User: What surface of the Cellvibrionales threonylcarbamoyl-AMP synthase does this minibinder cover?

Target: MFYQKYNPSIAINVSIMRQGGVVAYPTEAVWGFGCDPYNNKAVKKIFALKQRDPGKGLILVAATMKQLSPYLTKINSQQRDQLEKTWPGPVTWLVPNNGSIPSWISGDFSSVALRVSAHPYVHDLCKAFGGPIVSTSANPQGKPAPRYRWQVCRYFNQSVYLDNIATGCVGNRQQPSEIRDLISGEIIR

Starting binder: MSLKELLEYKEEEYKELMKYVKEESKSGKIETIIEIIQLIINFILDFIFMLIILIIREREKKKKK

Predicted starting complex, target first:
């Protein structure tokens, strides 16, 4: 799948996120919300859309491990090797917070959830944005995570907080990414 | 994504949308009917847009050859 700069959906969503907006986009298994992780107002809109406790934190997704390098300054070579073996891919790692992550991203946790996505749309979006973006399933509390664009439309057709819904297809994965703790190696989800 | 993969994905999406439409149409409420029409229109426009993106991508590949 190829979503380079000739795909107007990518360019539109990058522009929206840079202005503090919220977009929905396809990922490996479900549609997700994204925004600039350093824009507190944008992140608050995502928590409002989802009716989610900000203390539960959010995932950052990136196109490359280099885009996540500011958050990886306190890991050892063995931990780095574990990340490199699984990324790009459907594994989200809980990485100890090195102090560079905004509190509204990490929530009540001492770690931050990071992933380098293999999904072509996510890759092109993060590459064009120039950094990691927020990633969380695009559903309100208590509703199933959407696999189809029409479900996102139905959930949020009256909301003023969702600025655009991308065009695209989720990947073939039936379940959300696996979450692993980098220190213990424990599979959490 | 190939045209075959796009068509397969859109067929699955269509089936799930039609299940929702059948279930919600039982109410007969005008508001629900309007919502359903909007969802169908949005599905068609999204499908057309994805086809256009695929065509543009294939034309760009041919330029590089």
């Amino acid at each position: 799948m190829f979503y380079q700069k000739y795909n107007p959906s990518i360019a539109i969503n990058v522009s929206i996120m840079r202005q503090g907006g919220v977009v929905a986009y396809p990922t490996e298994a479900v549609w997700g919300f994204g925004c600039d992780p350093y824009n507190n107002k944008a992140v608050k809109k995502i928590f409002a859309l989802k009716q989610r406790d900000p203390g539960k934190g959010l995932i950052l997704v990136a196109a490359t491990m280099k885009q996540l390098s500011p958050y990886l300054t306190k890991i050892n070579s063995q931990q780095r090797d574990q990340l490199e073996k699984t990324w790009p891919g459907p594994v989200t790692w809980l990485v100890p917070n090195n102090g560079s992550i905004p509190s509204w991203i990490s929530g009540d946790f001492s770690s931050v959830a990071l992933r380098v996505s293999a999904h072509p749309y996510v890759h092109d979006l993060c590459k064009a944005f120039g950094g990691p973006i927020v990633s969380t399933s695009a559903n309100p509390q208590g509703k199933p995570a959407p696999r189809y664009r029409w479900q996102v439309c139905r959930y949020f057709n009256q909301s003023v907080y969702l600025d655009n819904i991308a065009t695209g297809c989720v990947g073939n994965r039936q379940q959300p990414s696996e979450i692993r703790d980098l220190i213990s190696g424990e599979i959490i989800r | 994504m190939s045209l075959k993969e796009l068509l397969e994905y859109k067929e699955e999406e269509y089936k799930e949308l039609m299940k929702y439409v059948k279930e919600e149409s039982k109410s007969g409420k005008i508001e629900t009917i309007i919502e359903i029409i909007q969802l169908i229109i949005n599905f068609i426009l999204d499908f057309i847009f994805m086809l256009i993106i695929l065509i543009i991508r294939e034309r760009e590949k041919k330029k590089k050859k």

Expert: It covers the target's N-terminal region from Phe2 to Pro8, a loop and helix from Arg147 to Arg154, and a loop from Thr167 to Val170. The binder's first helix lies along target Tyr148 and Trp150, while its second runs past Arg149 toward Tyr6. All structures and outcomes here are computed predictions, with no measured affinities behind them.

User: Taking that design as the incumbent, the best so far, what does E13R/R57I/E60K do?

Expert: Computed binding goes down sharply. In the incumbent, binder Glu13 rests against target Tyr148 and Trp150, Arg57 against target Phe2, and Glu60 against target Tyr6. The variant cannot be placed reliably, so its contacts are unknown and no single mutation can be blamed.

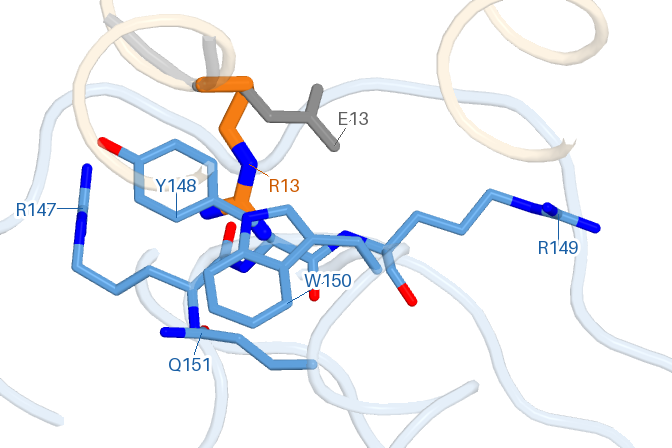
E13R is overlaid on the incumbent's pose, with the old side chain gray, the new one orange and target Arg147 through Gln151 blue. Here and below, any dashes link polar atoms that lie close in one sampled model; a bond that most other predictions lack is treated as absent in the text.

User: What about Y9M/L17S/D46L?

Expert: Computed binding falls steeply, and no dependable pose emerges. The mutations remove binder Tyr9's hydrogen bond to the target Arg147 backbone, shrink the side chain touching target Trp150, and eliminate the carboxylate pairing with target Arg149. Any of these could contribute.

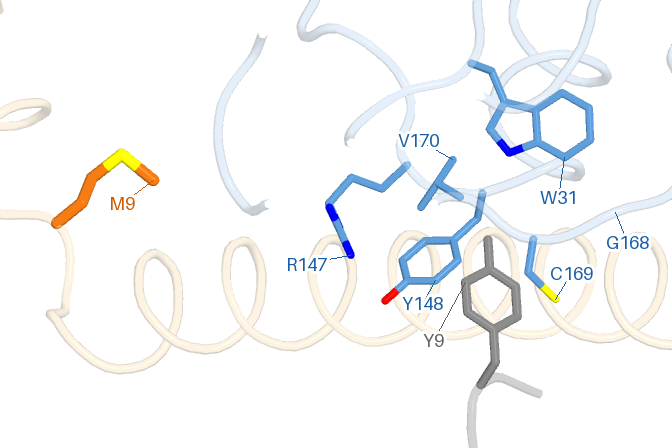
Y9M is overlaid on the incumbent's pose near target Arg147, Tyr148, Cys169 and Val170.

User: How does L6P/E12R/E13Q fare?

Expert: Computed binding goes far down. Binder Gln13 still meets target Tyr148 and Trp150, and Arg12 now leans on that tyrosine, but binder Met1, Leu39 and Met50 lose contact with target Cys169, Trp150 and Gly168, respectively. Proline may disturb the first helix, or the loss of negative charge may hurt.

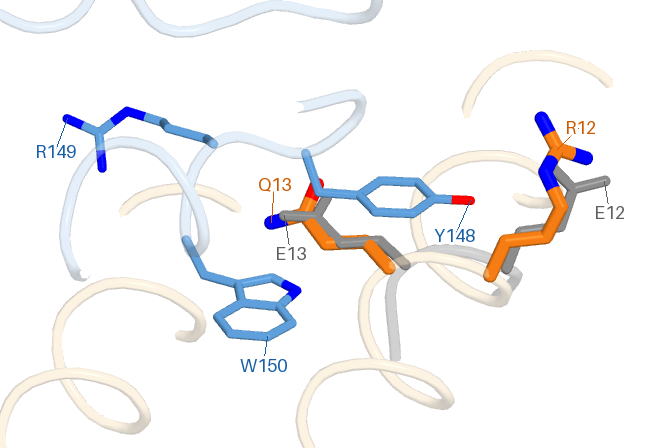
E13Q and E12R appear beside target Tyr148, Arg149 and Trp150.

User: And M1K/E13I/L39F?

Expert: There is a large drop in computed binding. The incumbent sets Met1 against target Cys169, and both Glu13 and Leu39 against target Trp150. Without a trustworthy placement for the variant, added charge, lost charge and extra bulk all remain possible causes.

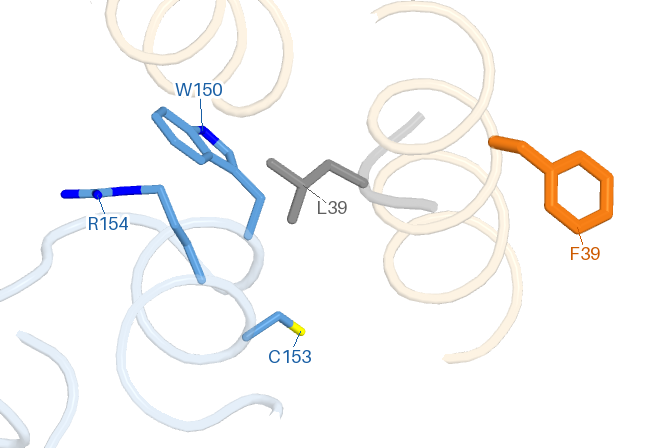
L39F is superimposed on the incumbent's pose by target Trp150, Cys153 and Arg154.

User: What does Y9E do alone?

Expert: Computed binding holds about level, so the incumbent stays. Binder Glu9 keeps contact with target Cys169 but gives up the tyrosine's hydrogen bond to Arg147 and its packing against Tyr148 and Val170. The ring appears dispensable despite those contacts.

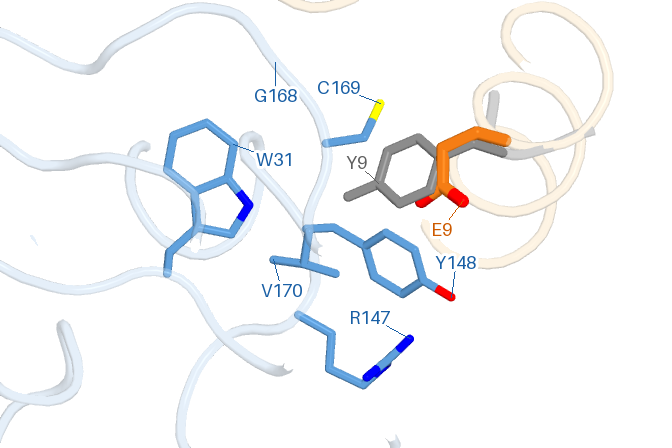
Y9E is shown with target Arg147, Tyr148, Cys169 and Val170.

User: And I56L?

Expert: Computed binding is essentially unchanged, and the mutation is not kept. Leucine lies against target Tyr6 as isoleucine does, suggesting that either branched hydrocarbon suits this ring.

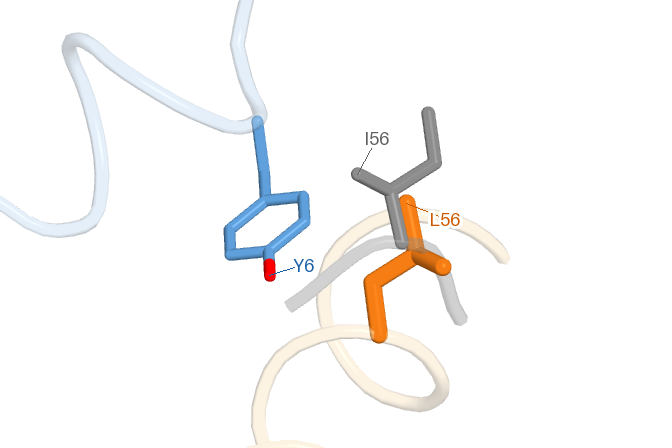
I56L sits beside target Tyr6.

User: What happens with E13V/L39R/R57Y?

Expert: Computed binding goes down heavily, leaving the binder's position uncertain. Binder Leu39 normally touches target Trp150 and Arg154, so an arginine there could meet charge repulsion. However, binder Glu13 and Arg57 change too, which prevents isolating that effect.

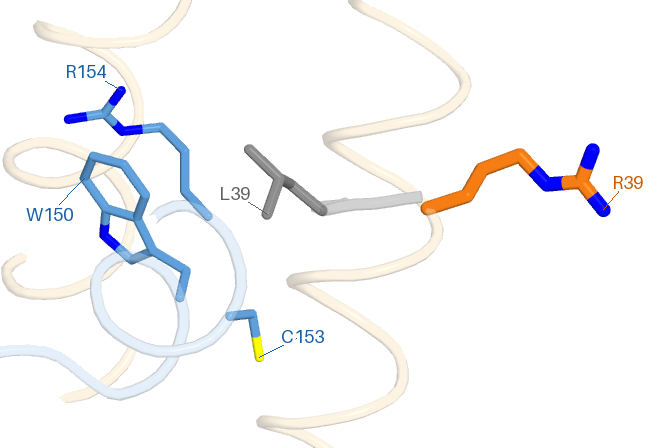
L39R is laid onto the incumbent's pose near target Trp150, Cys153 and Arg154.

User: How about E16R?

Expert: This mutation alone sends computed binding far down. Binder Arg16 touches target Tyr148 as the glutamate does, while binder Tyr9 loses target Val170 and binder Leu39 loses target Trp150. Y9E tolerates those same losses, so a likelier cause is a long, positive side chain near the target's arginine-rich stretch.

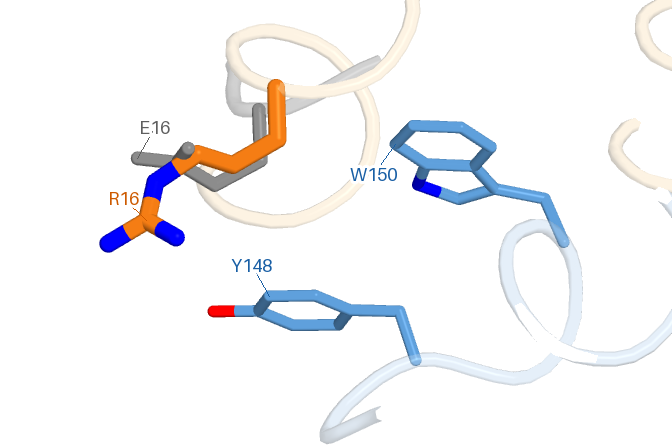
E16R is drawn with target Tyr148 and Trp150.

User: What comes of E12K/E35L/D46Y?

Expert: Computed binding drops greatly, with no reliable pose to inspect. In the incumbent, Glu12 and Glu35 only graze the target, whereas Asp46 forms a salt bridge with target Arg149 and a hydrogen bond with target Thr167. Losing that aspartate is a plausible cause, though it is not separated from the other mutations.

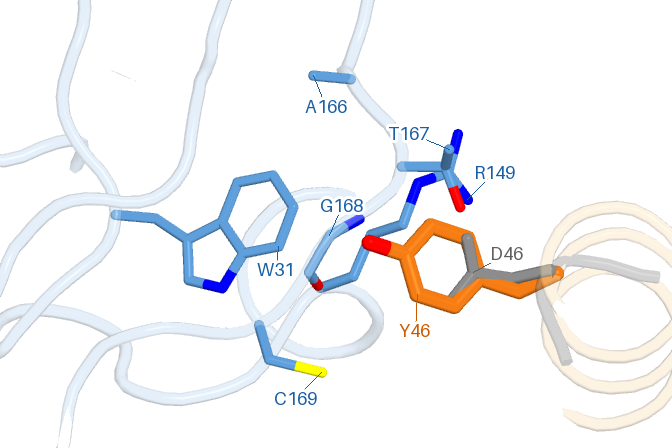
D46Y is overlaid on the incumbent's pose among target Trp31, Arg149 and Thr167.

User: What does R57G do?

Expert: Computed binding barely moves, and the incumbent stands. Binder Arg57's packing against target Phe2 disappears, and the glycine only brushes target Tyr6. Binder Asp46 also loses its hydrogen bond to target Thr167, so neither interaction seems essential.

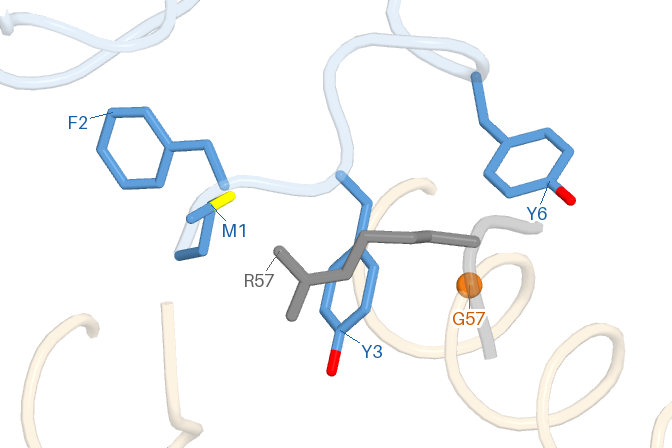
R57G appears near target Phe2, Tyr3 and Tyr6.

User: And E60F?

Expert: Computed binding stays about the same, so this variant is set aside. Binder Phe60 touches target Phe2 in place of Tyr6, and binder Ile53 loses target Asn7. The aromatic ring seems to trade contacts without a net benefit.

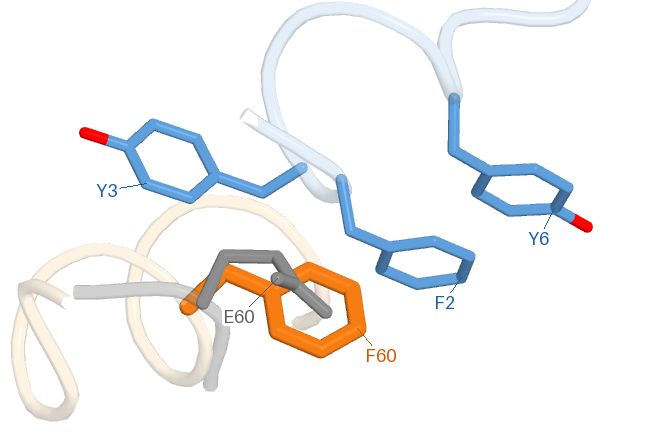
E60F is shown alongside target Phe2, Tyr3 and Tyr6.

User: What about E16D?

Expert: Computed binding goes up, making this variant the incumbent. Binder Asp16 keeps contact with target Tyr148, adds packing against Trp150, and hydrogen-bonds to Trp150 and Gln151. Binder Glu13 also gains hydrogen bonds to the backbone of target Arg149 and Trp150. Aspartate has glutamate's charge but is one methylene shorter, so the gain probably reflects a better geometric fit at the start of this target helix.

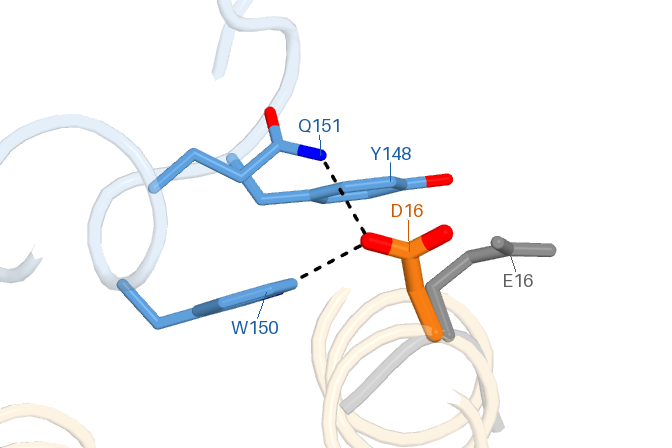
E16D is pictured with target Tyr148, Trp150 and Gln151.

User: With Asp16 carried forward, what does L17R do?

Expert: Computed binding goes down by a wide margin, and the complex has no convincing arrangement. Binder Leu17 provides a nonpolar surface for target Trp150. Arginine probably spoils that packing and brings positive charge toward an already basic helix.

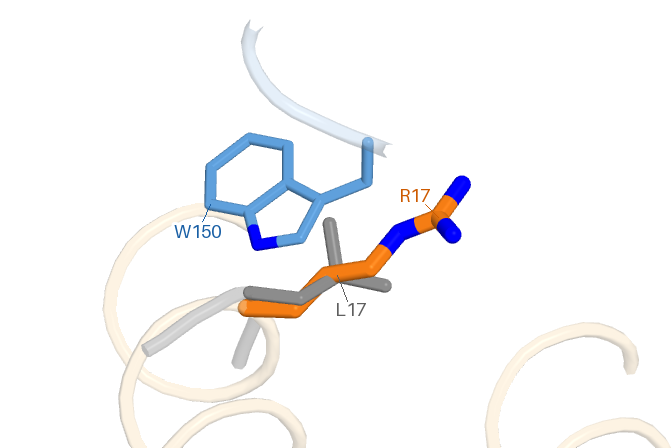
L17R is superimposed on the incumbent's pose beside target Trp150.

User: How does E35L/Q38K/E60D fare?

Expert: Computed binding rises, and all three mutations pass into the new incumbent. Binder Leu35 settles against target Asn157, which the glutamate only skims. Binder Asp60 keeps contact with target Tyr6 and adds a hydrogen bond to it, while position 38 makes no lasting contact before or after. Binder Tyr9 and Arg57 also regain target Val170 and Phe2, respectively. The credit cannot be assigned to any one mutation.

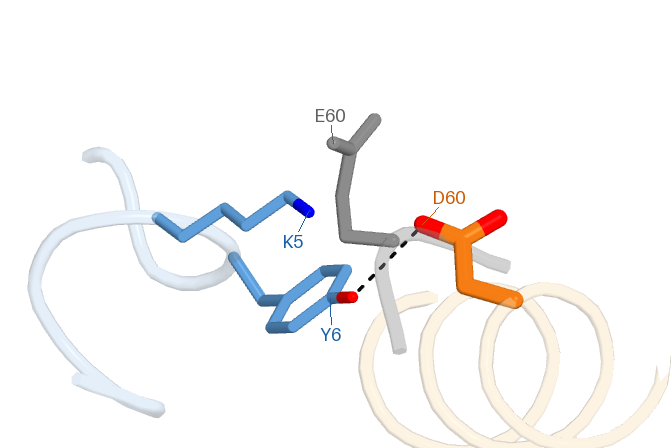
E60D is shown next to target Lys5 and Tyr6.

User: What does N42D do on that background?

Expert: Computed binding remains roughly level, so Asn42 stays. Its hydrogen bond to target Arg149 becomes a salt bridge in the variant. Binder Asp46 already pairs with that arginine, which may limit the value of another charge.

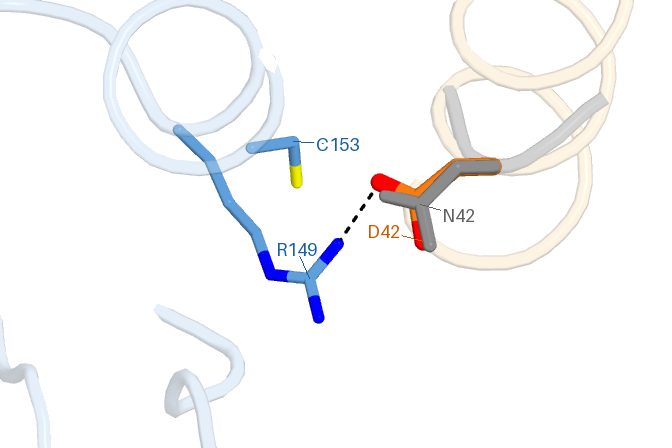
N42D appears with target Arg149 and Cys153.

User: And I56L on this incumbent?

Expert: Computed binding again shows no real change, and Ile56 is retained. Both side chains rest against target Tyr6, which seems indifferent to where they branch.

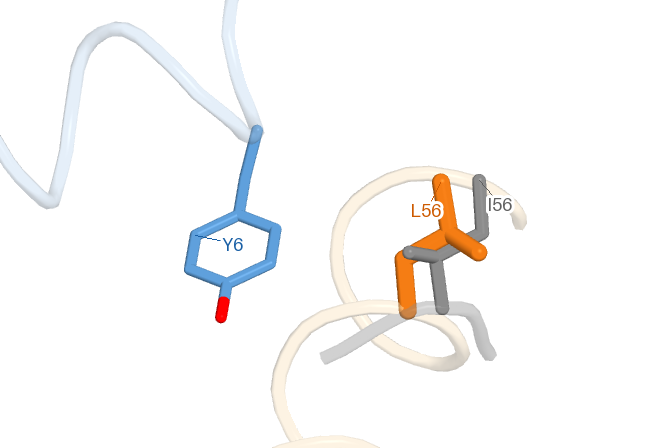
I56L is drawn against target Tyr6.

User: Which design is best overall?

Expert: The one carrying E16D/E35L/Q38K/E60D has better computed binding than the start and a confidently predicted interface.

Its sequence is: MSLKELLEYKEEEYKDLMKYVKEESKSGKIETIILIIKLIINFILDFIFMLIILIIRERDKKKKK

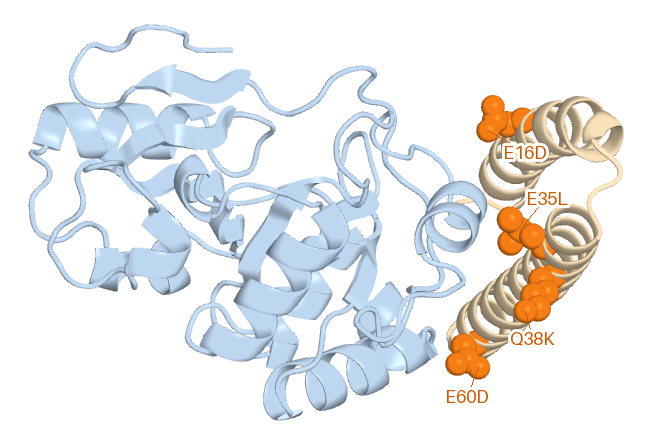
The whole final complex shows the target in pale blue and the binder in pale orange, with side chains that differ from the start as orange spheres.

User: What does this target want from a binder?

Expert: The predictions favor acidic and nonpolar side chains around target Tyr148 to Arg154. The clearest evidence is for a short acid at binder position 16, hydrogen-bonding to target Trp150 and Gln151, and leucine at 17 against the tryptophan. Arginine at either position is strongly disfavored.

They also favor keeping binder Glu13 for backbone hydrogen bonds, Leu39 for nonpolar packing and Asp46 for its salt bridge, although these change only in combinations. Binder Leu35, Lys38 and Asp60 are favored as a set. Binder Tyr20, Phe49, Met50 and Ile53 supply further modelled packing, but their importance is untested.

Binder positions 9, 42, 56 and 57 tolerate the single mutations tried without a predicted gain. The main things to avoid appear to be positive charge facing the target's basic helix and loss of the nonpolar contacts around its Trp150.